Biochemist: The target is a bacterial DUF433 domain-containing protein: MDEQELIERYIDLETDRYPGGRADARLREYGVPVWALIGQLRALDGNVDELARDYELPREAVEAALGYYRCNKEYIDARLLLNSA

The starting binder is a nanobody: QVQLVESGGGLVQSGDSLRLSCTASGRTFSIDIMGWYRQAPGKRRELVADIYRDGGTYYADSVKGRFTISRDNTKDTVYLQMNSLKPEDTAVYYCNAYLGYTGRAYWGKGTQVTVSS

In silico complex, binder last:
């Protein structure tokens, strides 16, 4: 399954209903913000399996969040930077 | 470290209201999002509603118009006003918080809401 297909399957792309738009995209149904997963992935030194276990998510949902991040890096990075102010 | 404590659950009849509360304690200054998830037996935990520090809100379609989330940042407390309850709202309701700068999630132990027909 390619990256775009994973993103569409697992990421709620109707981001206008979130206060921060693209930067606040969530996992579909699970509700976890992509920025939160990326922040924690950094804290876990890139350990995707541990991240998936910690959030009780399918590995593919985490992979989709990573894919979304790669496509929206500047938005997600800015969100995390604002949170650290 | 953040601790979340829920209260307000119970057994009610269809059409009734309940108000859930959740108070955060510990290093609460970095909490950005507080909210509520719910999990019915045999089902995945699902997002119900959450609220950002600045007051922005999100609601699942299944509860829109019936539930209202609010937040008192001076008490680090979030509230869920649940009106027009239905049997399908029966679940354990978990308080949740995401830290703004790390994305770390914290969860309460949950409070049971049971809606009889």

Structural biologist: None of these binders has been made or tested, so all structures and binding effects are predictions.

Biochemist: Which binds more strongly, the starting nanobody as our template or a candidate with D50Q, Y52T and G100L?

Structural biologist: The template, by a wide predicted margin. In its CDR2 loop, D50 forms a salt bridge with target R26, while Y52 hydrogen-bonds to that arginine and rests against target P19 and D24. In CDR3, the G100 backbone bonds to target N83. The candidate cannot be placed reliably. Losing both the charge and the ring near R26 is a plausible cause, though leucine may contribute.

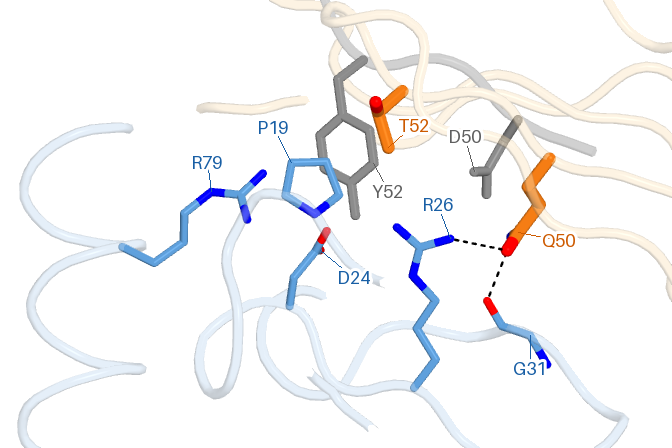
Binder mutations Y52T and D50Q are shown near target P19, D24 and R26, with old side chains gray, new ones orange and target residues blue. These views use one predicted model apiece and draw its polar contacts as dashes; only those that persist from model to model count as bonds in the text.

Biochemist: Would Y58S, Y101G and G103A make binding weaker or stronger?

Structural biologist: Much weaker, according to the prediction. The template's Y58, in CDR2, lies against target R17 and Y18. In CDR3, Y101 meets target S84, and the G103 backbone hydrogen-bonds to target Y55. No dependable complex emerges, so I can only infer that removing the rings sacrifices contact surface, or that alanine hinders the loop.

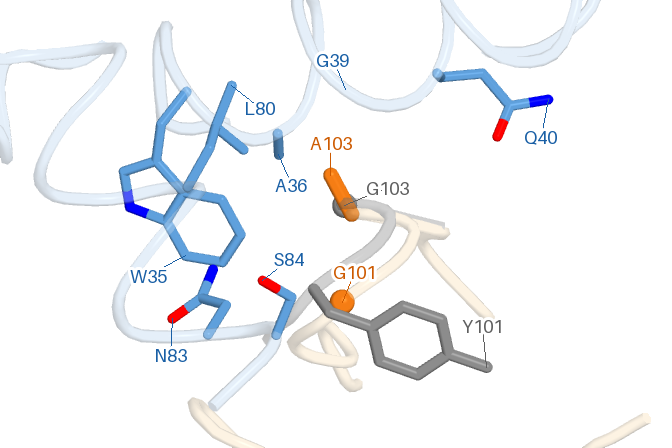
Binder mutations G103A and Y101G appear with target G39, Q40, N83 and S84.

Biochemist: How does a candidate with D50Q, Y98W and G103L compare with the template?

Structural biologist: It is predicted to bind far more weakly. Binder Y98, in CDR3, normally covers target V32, P33 and A36, a nonpolar patch suited to a ring. Tryptophan there and leucine at 103 add bulk, while glutamine removes the charge facing target R26. Any of these could matter, and the new contacts are uncertain.

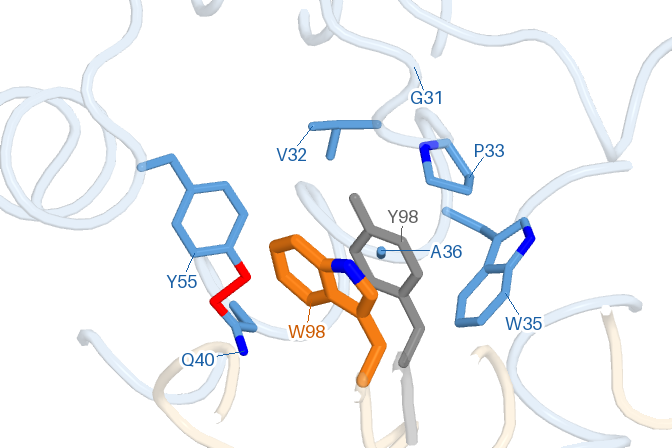
Binder mutation Y98W is drawn beside target V32, P33, W35 and A36.

Biochemist: Is the version with Y98E and L99F a better binder?

Structural biologist: No, it is expected to be much poorer. Glutamate puts a charge where tyrosine covers that nonpolar patch, and burying an unpaired charge is costly. Binder L99 only grazes target W35 in the template. Without a trustworthy arrangement for the candidate, I suspect the glutamate but cannot exclude the phenylalanine.

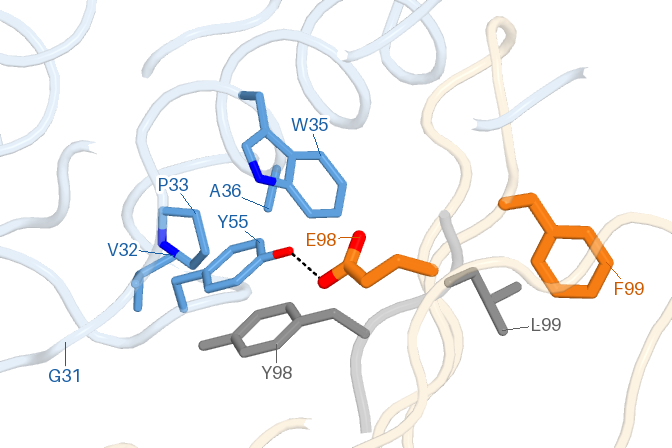
Binder mutations Y98E and L99F are shown with target V32, P33 and W35.

Biochemist: Could D32L with G103A boost binding?

Structural biologist: No, predicted binding falls. Binder D32, in CDR1, forms a salt bridge with target R79, whereas leucine leans on target W35 and N83. Binder A103 touches target G39 but lacks glycine's backbone bond to target Y55. In the framework, Y37 loses its bond to target G31, while L47 gains a backbone bond to target Y30. The gains apparently fail to repay the losses.

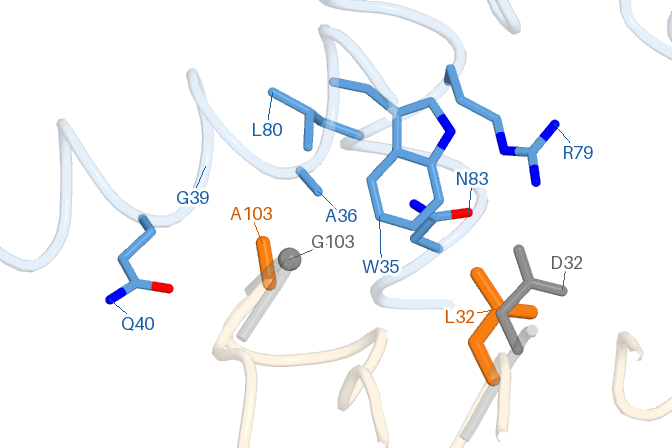
Binder mutations G103A and D32L appear among target W35, G39, R79 and N83.

Biochemist: How would you rank T57A, T102Y and R104A together against the template?

Structural biologist: The template is predicted to bind more strongly. Its T57, in CDR2, only brushes target R17 and P19, but T102 and R104 both hold target Q40, through a backbone hydrogen bond and packing respectively. Changing both may unsettle that stretch of CDR3, although the candidate's position is too uncertain to tell.

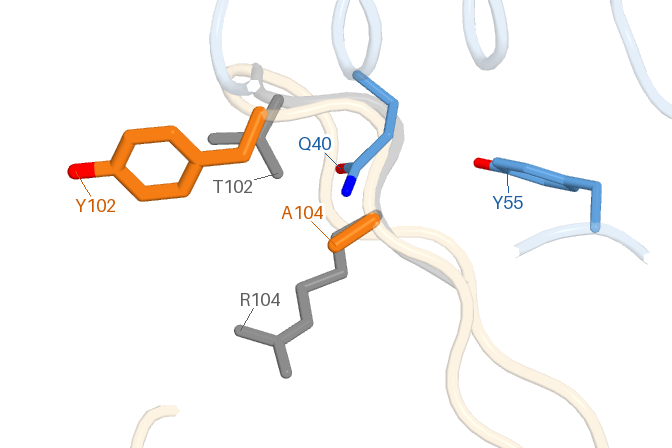
Binder mutations T102Y and R104A are drawn with target Q40 and Y55.

Biochemist: Would G103L alone weaken or strengthen binding?

Structural biologist: It is expected to weaken it greatly. Binder G103 brings its backbone close enough to bond with target Y55, and the leucine candidate finds no convincing fit. Glycine takes little room and allows unusual backbone angles, so I infer that the loop needs one or both properties here.

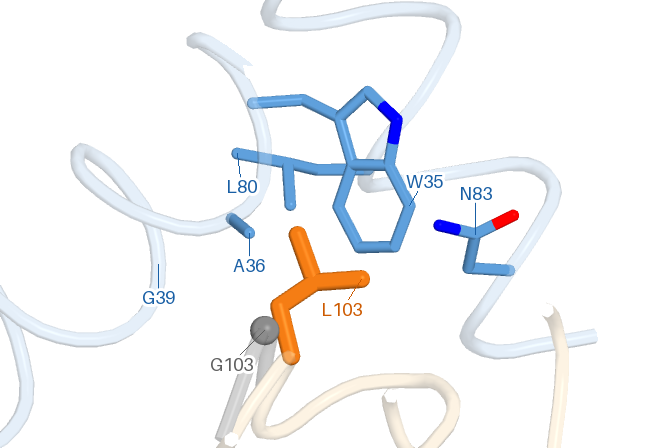
Binder mutation G103L is overlaid on the template's pose near target W35, A36 and G39.

Biochemist: Describe how Y98N binds compared with the template.

Structural biologist: More weakly, in the prediction. Asparagine is short and polar, a poor substitute for a ring spread over target V32, P33 and A36. Its own contacts cannot be assigned, but this isolated mutation suggests that covering the patch matters.

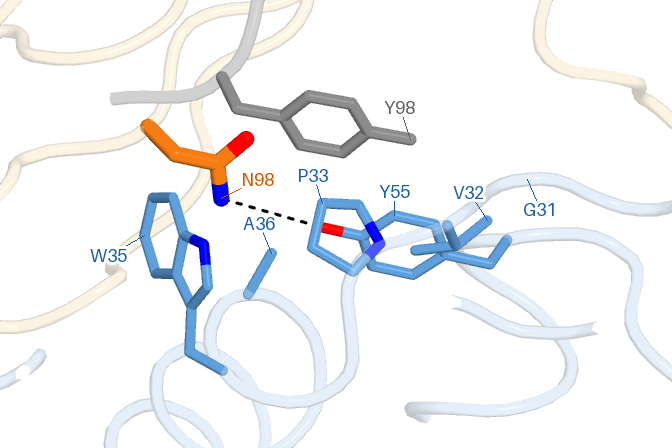
Binder mutation Y98N is shown beside target V32, P33 and A36.

Biochemist: Do I33F, Y101R and T102S make a better binder?

Structural biologist: No, the computed binding is poorer. In CDR1, I33 rests on target W35, and phenylalanine also reaches target R26 and P33. Binder S102 keeps the backbone bond to target Q40, but R101 only skims the surface where tyrosine sat against target S84. These mixed changes do not clearly explain the decline.

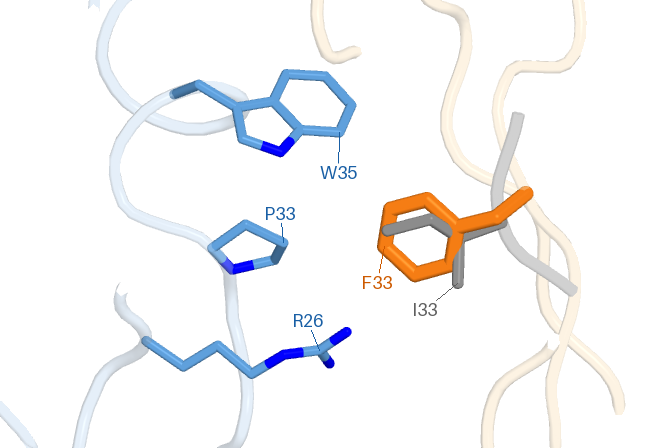
Binder mutation I33F appears with target R26, P33 and W35.

Biochemist: Could Y52H and R104M raise the affinity?

Structural biologist: No, they are predicted to lower it. Binder H52 retains the hydrogen bond to target R26 and contact with P19, but no longer lies against D24. Binder M104 stays against target Q40 and adds a backbone bond to it. The smaller ring or the lost positive charge could be responsible.

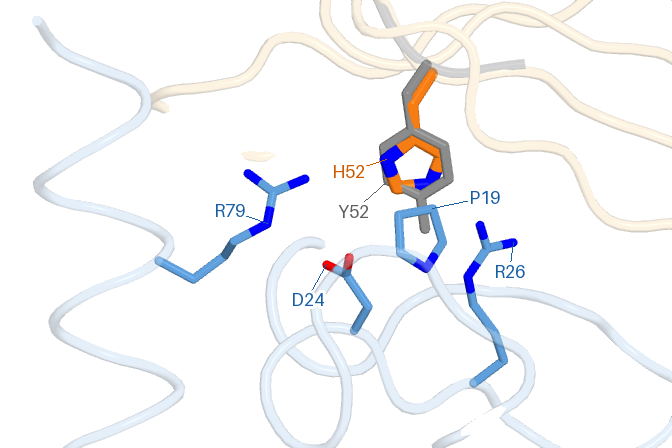
Binder mutation Y52H is drawn near target P19, D24 and R26.

Biochemist: Which binds more strongly, D32E or the template?

Structural biologist: The candidate appears far stronger in the prediction. Glutamate keeps the salt bridge to target R79 and, being a carbon longer, also lies against target W35 and N83. Binder Y52 trades its bond to target R26 for contacts with W35 and R79, while binder R104 leaves target Q40. The earlier leucine offered similar packing without the charge, so having both may be the advantage, though G103A clouds that comparison. D32E joins the template.

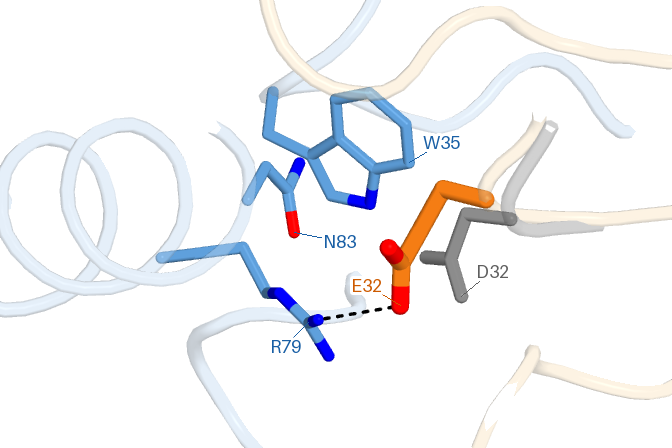
Binder mutation D32E is shown with target W35, R79 and N83.

Biochemist: Would adding G56V and G103W make this template bind more weakly or more strongly?

Structural biologist: Far more weakly, by prediction. Binder G56, in CDR2, hardly reaches target P19, while G103 supplies the backbone bond to target Y55. The candidate has no reliable placement. Crowding by tryptophan would fit the G103L result, but valine could also strain its own loop.

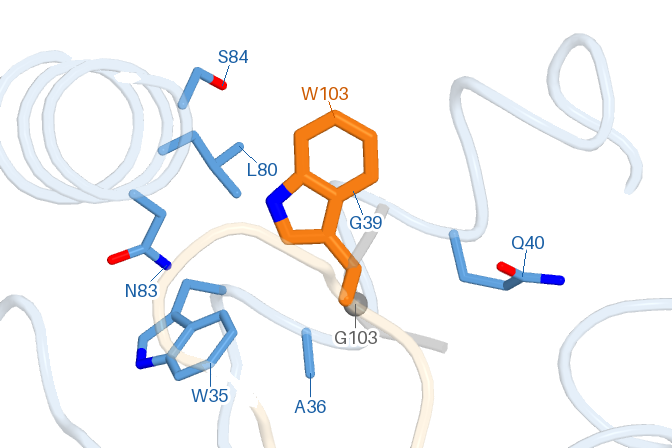
Binder mutation G103W appears among target W35, A36, G39 and Q40.

Biochemist: How does G100R compare with the template?

Structural biologist: Its modelled binding is weaker. Arginine preserves glycine's backbone bond to target N83, adds a bond to that residue's backbone and nestles against it. Those contacts look favorable and do not account for the outcome.

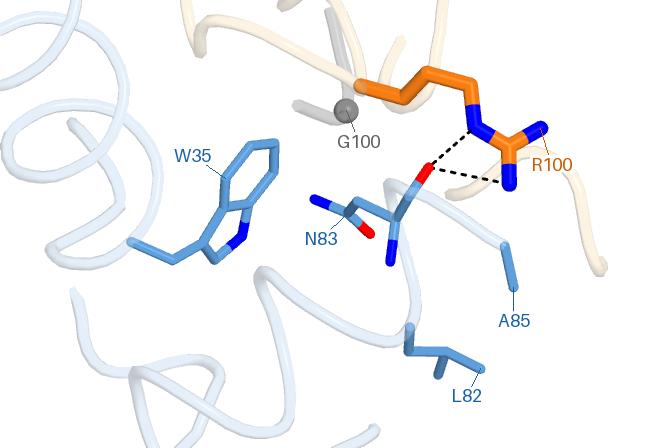
Binder mutation G100R is drawn beside target W35, L82, N83 and A85.

Biochemist: Is a candidate combining M34I, G100R and A105P a better binder?

Structural biologist: Yes, it is predicted to be better. In CDR3, P105 settles against target Y55, which alanine only brushes in the template. Binder R100 adds bonds to the backbones of target N83 and A85, while position 34, in CDR1, has no steady contact before or after. Elsewhere, framework R45 gains a salt bridge to target E56, and binder Y52 returns from target W35 to R26. Proline may brace the loop, but its effect cannot be separated from that of M34I. Since G100R alone is unfavorable, its companions seem to matter. All three enter the template.

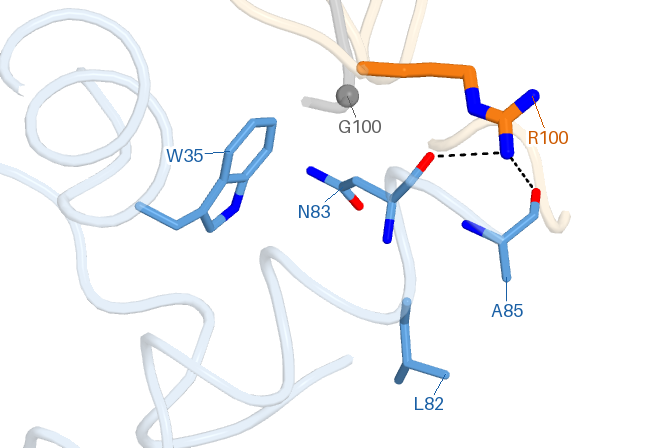
Binder mutation G100R is shown near target L82, N83 and A85.

Biochemist: Could Y52E boost binding?

Structural biologist: No, it is expected to reduce it sharply. The template's tyrosine contacts target P19, D24 and R79 and hydrogen-bonds to R26. Glutamate gains a salt bridge to R79 but gives up that packing and sits near the negatively charged D24. Binder K64 also approaches target R17, another pairing of like charges. Repulsion and the missing ring probably outweigh the new bridge.

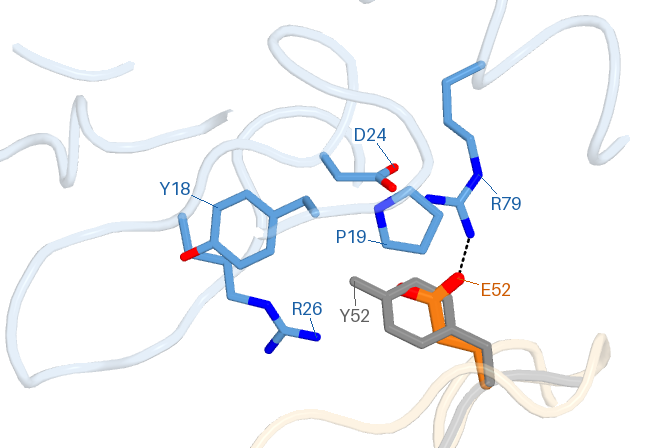
Binder mutation Y52E appears with target P19, D24, R26 and R79.

Biochemist: Rank Y101V with T102S against the template.

Structural biologist: The candidate is predicted to bind more strongly. In this template, Y101 only grazes target N83 and S84, and T102 rests on target A43. Both replacements make just glancing contacts around target G39 and Q40, so no new interaction explains the gain. Smaller side chains may let CDR3 settle more easily. Both mutations are carried forward.

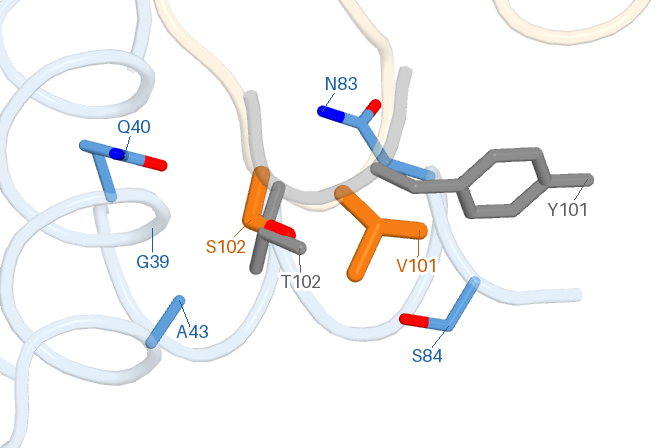
Binder mutations Y101V and T102S are drawn with target G39, Q40, A43 and S84.

Biochemist: Would I33E, Y98F and R100S leave binding weaker or stronger?

Structural biologist: Much weaker, the prediction says. Binder E33 stays against target W35, hydrogen-bonds to it and gains salt bridges to target R26 and R79. Binder F98 keeps the ring's contacts and adds target W35. However, binder S100 loses arginine's bonds to the backbones of target N83 and A85, and framework Y37 loses one to target Y30. Those losses, or the cost of burying glutamate, may dominate, but the contacts alone do not explain so large a drop.

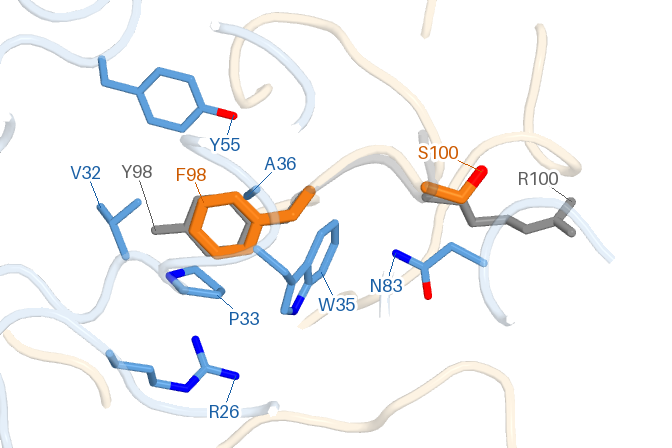
Binder mutations Y98F and R100S are shown among target V32, P33, W35, Y55 and N83.

Biochemist: Which design comes out best overall?

Structural biologist: The one carrying D32E, M34I, G100R, Y101V, T102S and A105P. Its interface is modelled with confidence, and it is predicted to bind far better than the starting nanobody.

Its sequence is: QVQLVESGGGLVQSGDSLRLSCTASGRTFSIEIIGWYRQAPGKRRELVADIYRDGGTYYADSVKGRFTISRDNTKDTVYLQMNSLKPEDTAVYYCNAYLRVSGRPYWGKGTQVTVSS

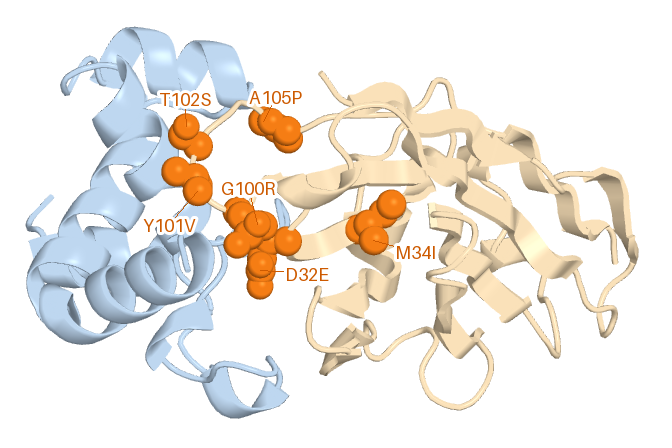
The whole final complex shows the target in pale blue and the binder in pale orange, with side chains that differ from the start as orange spheres.

Biochemist: What does this target want from a binder?

Structural biologist: The predictions favor matched charges alongside close packing. Binder E32 pairs with target R79 while reaching W35 and N83, and binder D50 pairs with target R26. The binder's R44, R45 and R104 meet target E29, E56 and D54 respectively, though these pairings are not examined individually.

They also favor aromatic cover, with binder Y52 over target P19 and D24, binder Y58 against target R17 and Y18, and binder Y98 across target V32, P33 and Y55. The binder's nonpolar I33 rests on target W35. In CDR3, the preferred combination keeps glycine at 103, its backbone bonded to target Q40 and Y55, with small residues at 101 and 102 and proline at 105. Arginine at 100 is favored only alongside M34I and A105P.

The predictions argue against bulk at binder position 103, a short polar or acidic residue at 98, and an acid at 52. Extra salt bridges do not guarantee better predicted binding, especially when they cost an aromatic contact or bring like charges together.